The site on immunity protein Imm1 poses a mixed chemical problem. Its strands expose hydrophobic side chains, with acidic residues, a lysine and polar loops alongside. An antibody must cover the greasy surface while offering partners to the polar groups it takes away from water.

Target sequence: MTFRSKETLDAWIEEFQQFGYPLVVKVIPQDGSLGRDTGLVGITMMNAQTVTYIEPDVPGGNTWRITFESRDTDLRLGAGGALALSTELAMVSALCAFLETKSHAFVGEDPADADELRPD

Starting antibody Fv: VH: DVQLQESGPGLVKPSQSLSLTCTVTGYSITDDFPWNWIRQFPGNELEWMGYISFDGITRYNPSLKSRISITRDTSKNQFFLQLNPVTTEDTATYYCARALLRYKVFDYWGQGTLVTVSA VL: DIKMTQSPSLMSASPGEKVTMTCSASSSASKRYWYQQKPRSSPKPWIYLTSNLVSGVPARFSGSGSGTSYSLTISSMEAEDAATYYCQQSSGSPRTFGAGTKLEIK

Here is the predicted structure of the unmutated complex.
Amino acid sequence: MTFRSKETLDAWIEEFQQFGYPLVVKVIPQDGSLGRDTGLVGITMMNAQTVTYIEPDVPGGNTWRITFESRDTDLRLGAGGALALSTELAMVSALCAFLETKSHAFVGEDPADADELRPD
Amino acid sequence: DVQLQESGPGLVKPSQSLSLTCTVTGYSITDDFPWNWIRQFPGNELEWMGYISFDGITRYNPSLKSRISITRDTSKNQFFLQLNPVTTEDTATYYCARALLRYKVFDYWGQGTLVTVSA
Amino acid sequence: DIKMTQSPSLMSASPGEKVTMTCSASSSASKRYWYQQKPRSSPKPWIYLTSNLVSGVPARFSGSGSGTSYSLTISSMEAEDAATYYCQQSSGSPRTFGAGTKLEIK
């Protein structure tokens, strides 16, 4: 299974951010407390109050999926807010596609080699 | 190492407010994960109370929604529980805990603090 | 709410015995977990996503299940395995726990 370290994902995010998208993103590592796994990309949505992140669809896979978690309350927007959300979603889509492109090109780390990076 | 530590008064009177602090060391509360409050009643039943996420979004157990507030102070790397008003049924050991975002497992827990609600 | 029913509430096992405890959810829950708790200690994650051992959990532990039912198994009981085990789900809101299975050493 292909493992992508926090350093690898950070480098991909830095590359994406050079395109000038005003998207607030961060890598959230998933390795360590449960063993080794590819991290995910957290997104601070400015126009939706929902926990949002992008992760591989399956472990080691090259397809990424965007999760918008459920809310406790309704999202209510005016026309301007809806337009801003639409623009934000386009940027999130672009990031997801970028991560897929980088993943297809990435020769992953061998699980045995990656064990040295796992926090205990 | 990530460490969580609960603090606050151990005794609260009915109808008053319960306020607890979780101090996190070894990790920034803004960087990675939902930060949760979980309580354990004297009969050992566990109840998830709610969380505050890395982006400041909160989510609460519907059973507590009218009484609970979870907030944070990122400059002190702390997050807080307020439960108001309380009754004797809120007597429990209160834990703060980190959840992983994808897996949603509670991977680090504090030691817990007993809060007794009595007149 | 997804209700988590653990069975049995209390059990004993001699060293070397196979131990199995079960958890039943009131509706299908794919995000299923086990926690181990010893007296005067906080719960510790033990098994995540049904069958994956948390790092440091002995290989004698395993988890399995599908649909609404899943189980924790110890292939050969050791004295340090005496604890209370809680199942937990994060598929629905609120996140809910079972009432626990207390496992004692004979």

All structures and outcomes here are computational predictions, untested by experiment. Numbering is sequential along each chain.

At the start, heavy-chain Phe33 and Phe54 rest on target Ile28, and heavy-chain Leu101 covers target Leu40 and Tyr53. Salt bridges join heavy-chain Asp31 to target Lys26, and heavy-chain Arg102 to target Asp37 and Glu55. Each round is compared with the parent, the best design so far.

## Round 1: Three heavy-chain loops

Heavy-chain Phe33 to Val, Tyr60 to Trp and Leu100 to Tyr are together predicted to weaken binding. The smaller Val33 loses target Ile28, and Trp60 lacks the old backbone hydrogen bond to target Asp72. Tyr100 keeps target Leu34 and adds Gln30, apparently too little compensation. The starting design remains the parent.

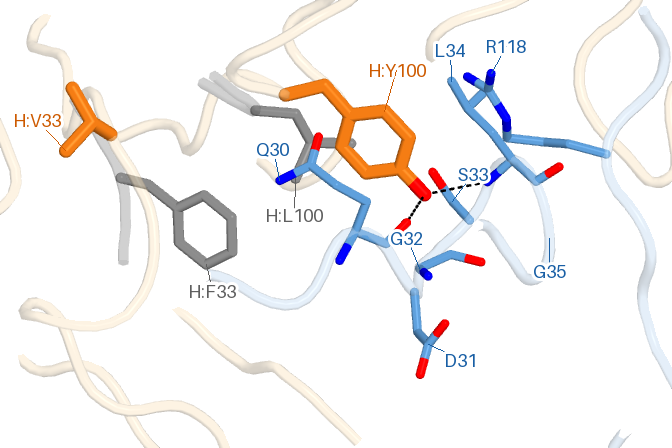
Heavy-chain Leu100 to Tyr and Phe33 to Val, with old side chains gray, new ones orange and target residues, including Gln30 and Leu34, blue. These views use one predicted model apiece and draw its polar contacts as dashes; a bond that most other predictions lack is treated as absent in the text.

## Round 2: A charge in CDR-H1

With heavy-chain Ile29 to Glu, the modelled interaction gets stronger. The isoleucine has no lasting target contact, and the glutamate only grazes target Lys6. The benefit may be indirect: heavy-chain Asp32 gains a salt bridge to target Lys26, and heavy-chain Phe54 reaches target Ile43. Glu29 is carried forward.

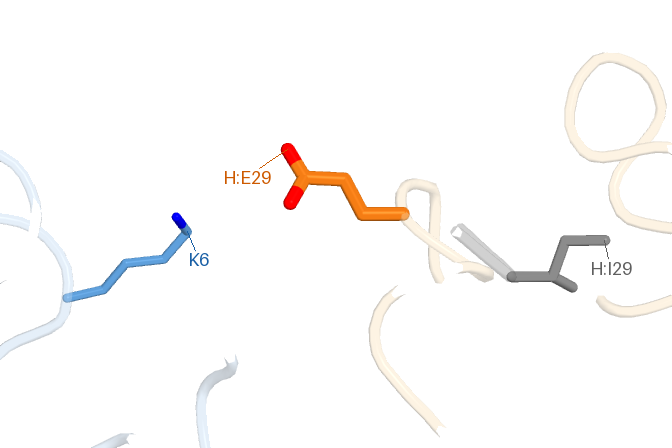
Heavy-chain Ile29 to Glu near target Lys6, with the old binder overlaid on the new pose.

## Round 3: Facing the strands

Combining heavy-chain Asp32 to Tyr, Phe54 to Leu and Leu101 to Arg is expected to reduce affinity sharply. Tyr32 trades a salt bridge for packing on target Lys26 and Ile28, while Arg101 gains a bridge to target Glu69. Leu54 retains little of the ring's contact with target Ile28, Gly42, Ile43 and Val51, and heavy-chain Asp31 loses its backbone hydrogen bond to target Lys26. These losses plausibly outweigh the gains, and the parent stays.

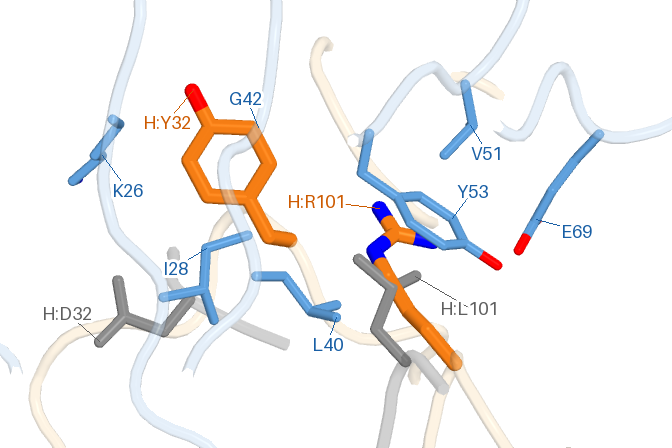
Heavy-chain Leu101 to Arg and Asp32 to Tyr, with target Lys26, Ile28, Tyr53 and Glu69.

## Round 4: A larger ring

Heavy-chain Tyr103 to Trp leaves predicted binding about the same. Either residue lies against target Leu34 and Asp37 and hydrogen-bonds to the aspartate, consistent with both being aromatic donors. Tryptophan also reaches target Pro59, without evident benefit, so tyrosine stays.

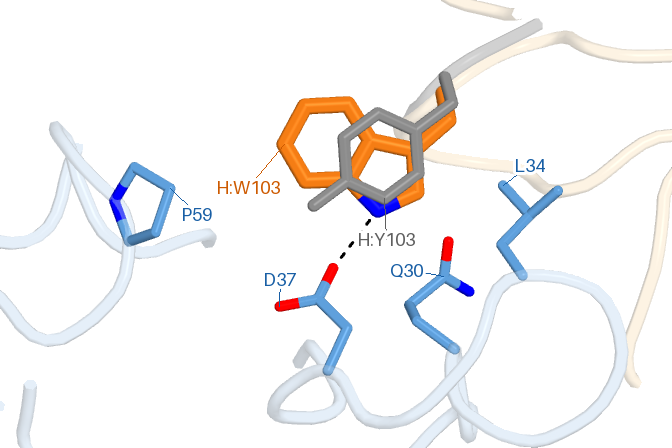
Heavy-chain Tyr103 to Trp beside target Leu34, Asp37 and Pro59.

## Round 5: CDR-H2 and CDR-H3

The heavy-chain substitutions Phe54 to Ile, Leu101 to Phe and Arg102 to Asn are predicted to diminish binding. Phe101 adds target Ile28 and Val51, but Ile54 holds only Val51. The short, neutral Asn102 cannot reproduce arginine's salt bridges to target Asp37 and Glu55. Lost packing and lost charge pairing may both contribute, and nothing is kept.

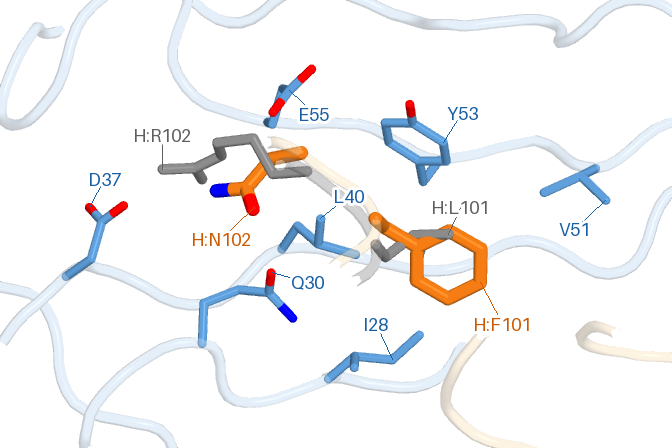
Heavy-chain Arg102 to Asn and Leu101 to Phe, with target Asp37, Leu40, Tyr53 and Glu55.

## Round 6: Early in CDR-H1

Changing heavy-chain Tyr27 to Ile makes little difference to expected affinity. Tyrosine only brushes target Pro29 and isoleucine makes no persistent contact, so there seems little to lose here. The parent is unchanged.

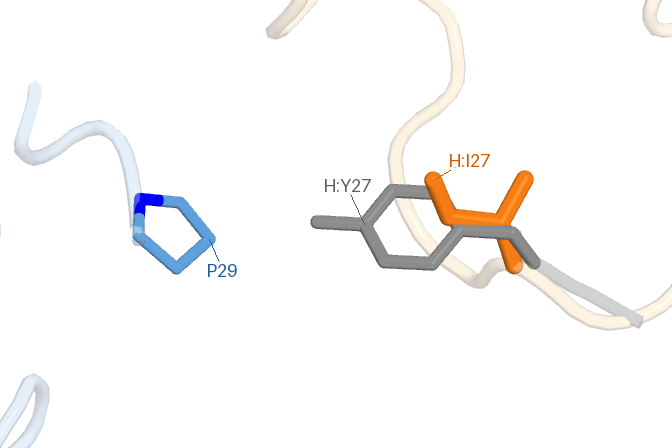
Heavy-chain Tyr27 to Ile near target Pro29.

## Round 7: Two aspartates

After heavy-chain Asp31 to Trp and Asp107 to Ala, the modelled interaction gets weaker. Trp31 gives up both the salt bridge and the backbone hydrogen bond to target Lys26, whereas Ala107 loses only a faint contact with target Ser33. Position 31 is therefore the likelier cause, though it is not tested alone. Both aspartates stay.

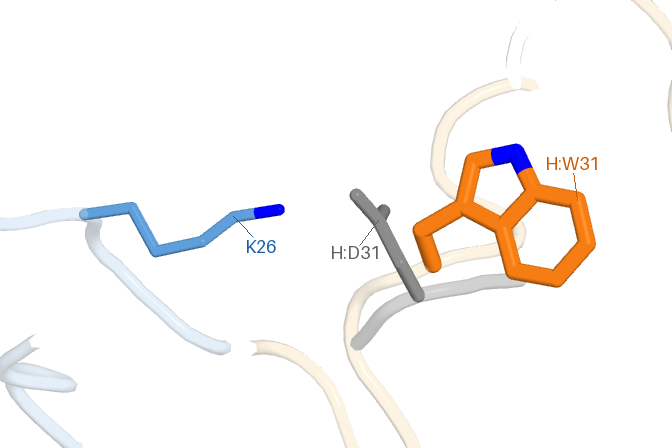
Heavy-chain Asp31 to Trp beside target Lys26.

## Round 8: Serine, phenylalanine and proline

Heavy-chain Asp55 to Ser, Leu101 to Phe and Asp107 to Pro are predicted to weaken binding. Ser55 settles on target Thr44, Phe101 keeps target Leu40 and Tyr53, and Pro107 leaves target Ser33. The antibody also shifts on the target, and heavy-chain Asp31 loses its backbone hydrogen bond to target Lys26. That rearrangement may matter more than the local changes. The set is dropped.

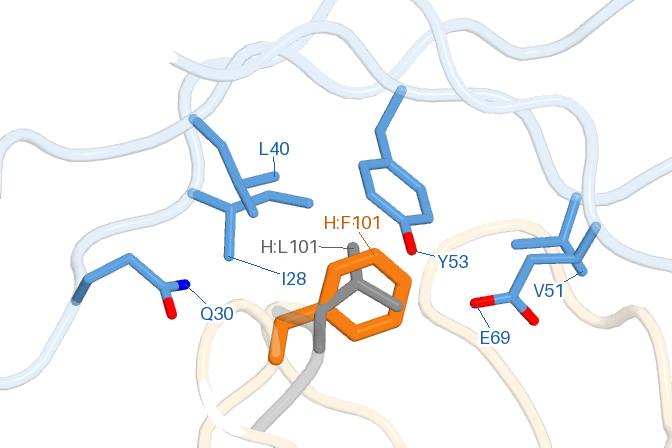
Heavy-chain Leu101 to Phe among target Ile28, Leu40 and Tyr53.

## Round 9: The light chain

Predicted affinity holds steady with light-chain Tyr48 to Ile and Ser55 to Gly. Ile48, a framework residue, still covers target Leu34 and adds Leu117, while Gly55 loses a marginal contact with target Ser33. A ring seems unnecessary at position 48, but neither substitution is adopted.

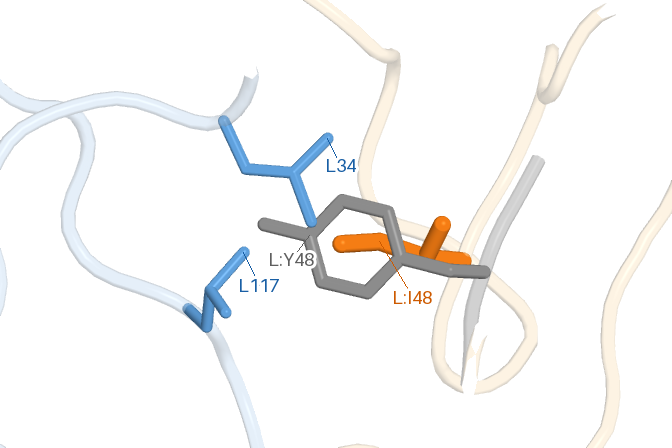
Light-chain Tyr48 to Ile with target Leu34 and Leu117.

## Round 10: Two isoleucines

Heavy-chain Thr30 to Ile and Leu101 to Ile are expected to enhance affinity. Position 30 has no stable target contact before or after. Ile101, branched closer to the backbone than leucine, keeps target Leu40 and Tyr53 and adds Ile28. Its neighbour, heavy-chain Arg102, gains a hydrogen bond to the backbone of target Gly39. A better-seated CDR-H3 is plausible, but neither substitution can be credited alone. Both enter the parent.

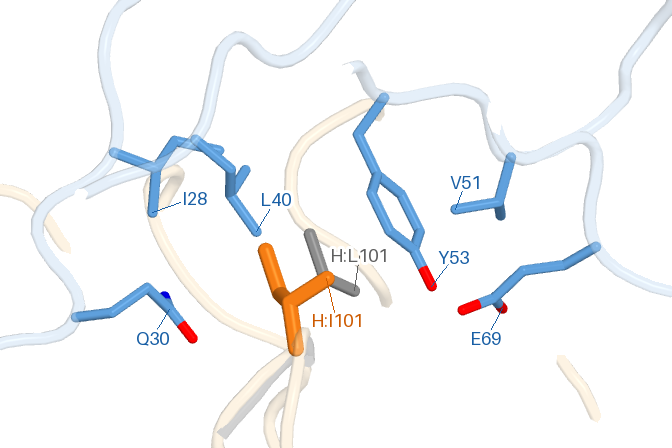
Heavy-chain Leu101 to Ile among target Ile28, Leu40 and Tyr53.

## Round 11: Both chains

Together, heavy-chain Asp32 to Tyr, heavy-chain Arg59 to Ser and light-chain Ser93 to Lys are predicted to boost binding. Tyr32 exchanges its salt bridge for packing along target Lys26, Val27 and Ile28. Position 59 switches its hydrogen bond from the backbone of target Ser70 to target Asp72, which also gains a backbone hydrogen bond with heavy-chain Tyr60. Light-chain Lys93 only skims that loop.

All three are carried forward. Tyr32 also appears in round 3, a reminder that a group's outcome is no verdict on each member.

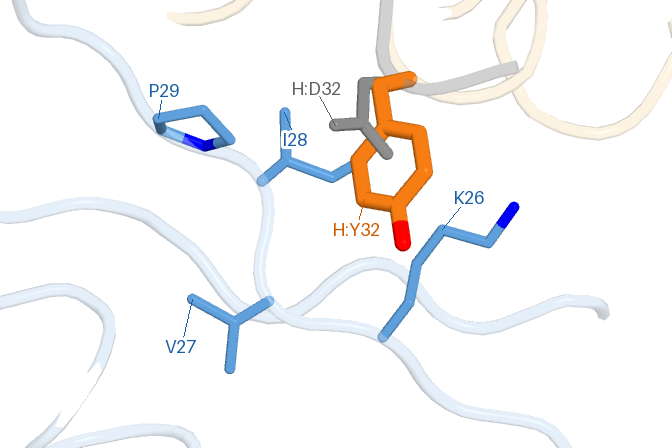
Heavy-chain Asp32 to Tyr along target Lys26, Val27, Ile28 and Pro29.

## Round 12: Proline in CDR-H2

Heavy-chain Ser53 to Pro is expected to reduce affinity. Proline sits more firmly on target Val51 than serine does, but neighbouring heavy-chain Phe54 and Asp55 lose target Ile43 and Thr44, respectively. Its constrained backbone may hold the loop in a less suitable shape. Serine stays.

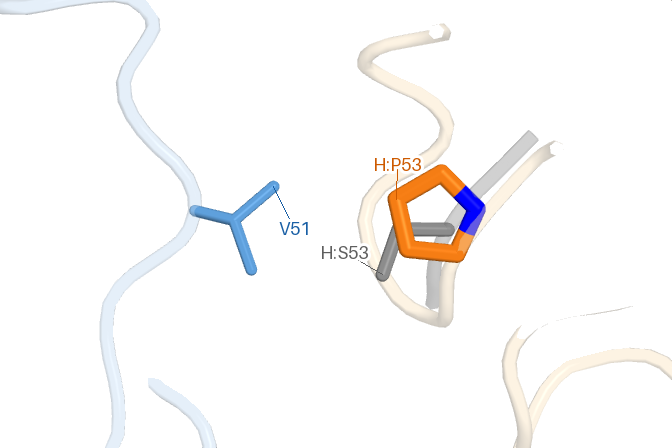
Heavy-chain Ser53 to Pro beside target Val51.

## Round 13: Alanine in CDR-H2

With heavy-chain Ser53 to Ala, the modelled interaction is essentially unchanged. Alanine also meets target Val51, but its CDR-H2 neighbours keep their contacts. This suggests that the added packing is worth little and that proline's cost comes from its geometry. The parent keeps serine.

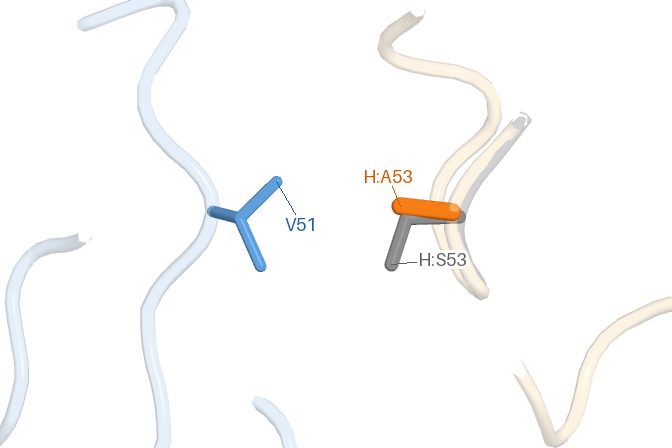
Heavy-chain Ser53 to Ala beside target Val51.

## Round 14: CDR-H1 and CDR-H2

Heavy-chain Asp31 to Tyr, Phe54 to Met and Asp55 to Leu are predicted to diminish binding greatly. Tyr31 touches target Lys26 without the former salt bridge or backbone hydrogen bond. Met54 keeps target Ile28 and Val51 and adds Tyr53, but loses Gly42 and Ile43, while Leu55 moves from target Thr44 to Val51. The new nonpolar contacts apparently cannot replace the charge pair and the flat ring. None is retained.

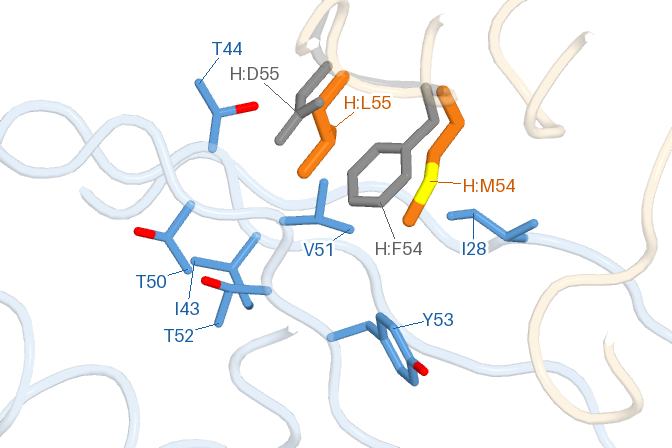
Heavy-chain Phe54 to Met and Asp55 to Leu, with target Ile28, Ile43, Thr44 and Val51.

## Round 15: Revisiting position 101

Returning heavy-chain Ile101 to Leu has little effect on predicted binding. Leucine now covers the same target Ile28, Leu40 and Tyr53, although hydrogen bonds to target Gln30 and Gly39 are lost and heavy-chain Lys104 gains one to target Tyr53. Either isomer serves in this background, which cautions against crediting round 10 to Ile101 alone. Isoleucine stays.

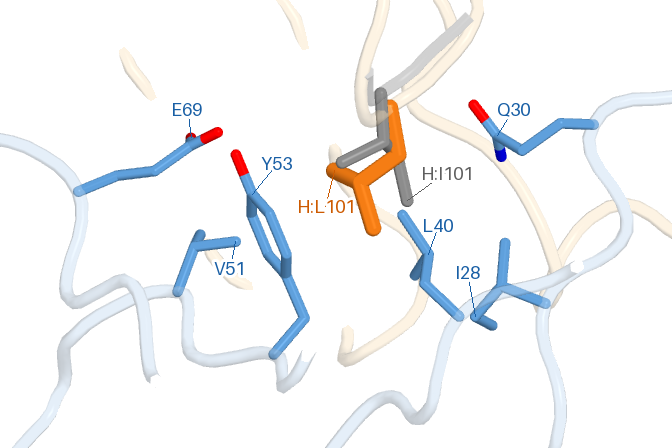
Heavy-chain Ile101 to Leu among target Ile28, Gln30, Leu40 and Tyr53.

## Round 16: Branching at position 100

Heavy-chain Leu100 to Ile leaves expected affinity about level. Contact with target Leu34 loosens, and heavy-chain Tyr103 stops packing against target Asp37. Other antibody residues also cover target Leu34, which may cushion the change. The parent stands.

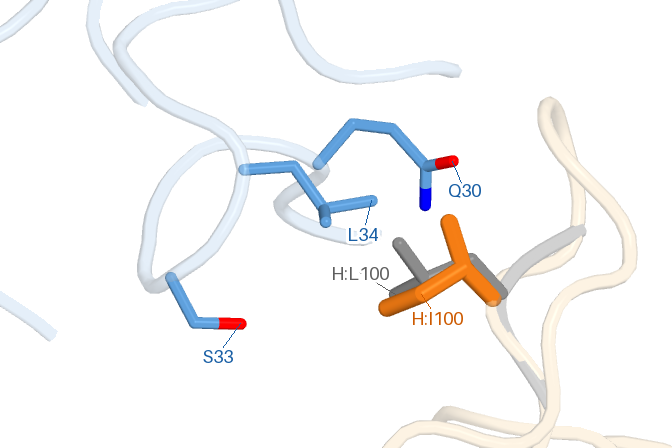
Heavy-chain Leu100 to Ile near target Gln30, Ser33 and Leu34.

## What the predictions favor

The best design is the parent formed in round 11, predicted to bind far more strongly than the start. It carries heavy-chain Glu29, Ile30, Tyr32, Ser59 and Ile101, plus light-chain Lys93.

Final sequence: VH: DVQLQESGPGLVKPSQSLSLTCTVTGYSEIDYFPWNWIRQFPGNELEWMGYISFDGITSYNPSLKSRISITRDTSKNQFFLQLNPVTTEDTATYYCARALIRYKVFDYWGQGTLVTVSA VL: DIKMTQSPSLMSASPGEKVTMTCSASSSASKRYWYQQKPRSSPKPWIYLTSNLVSGVPARFSGSGSGTSYSLTISSMEAEDAATYYCQQSSGKPRTFGAGTKLEIK

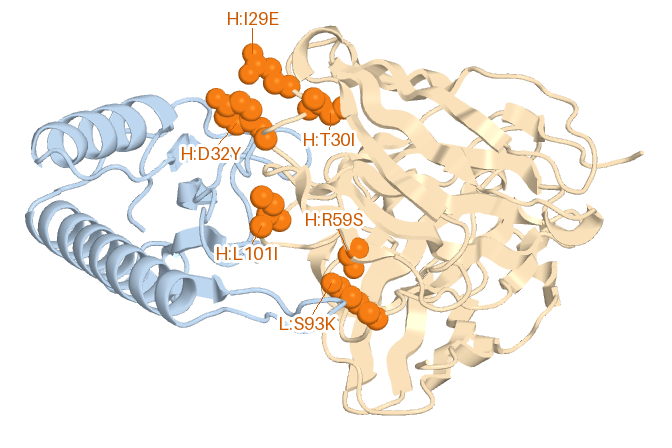
The final complex, with the target pale blue, the binder pale orange and side chains that differ from the start as orange spheres.

Over the target's strands, the predictions favor aromatic rings at heavy-chain 32, 33 and 54 around target Ile28, and isoleucine or leucine at heavy-chain 101 against target Leu40 and Tyr53. Target Leu34 accepts varied hydrophobic cover from heavy-chain 100 and light-chain 48.

Around that packing, they favor matched polar partners: heavy-chain Asp31 for target Lys26, heavy-chain Arg102 for target Asp37 and Glu55, an aromatic donor at heavy-chain 103 for target Asp37, and hydrogen bonds from heavy-chain 59 and 60 to target Asp72. Glutamate is preferred to isoleucine at heavy-chain 29 despite little direct contact.

In the heavy chain, the predictions argue against proline at 53, bulky aromatics in place of Asp31, non-aromatic replacements for Phe33 or Phe54, and removing the charge of Arg102. Only the proline is tested alone, so the other cautions are inferences from grouped substitutions.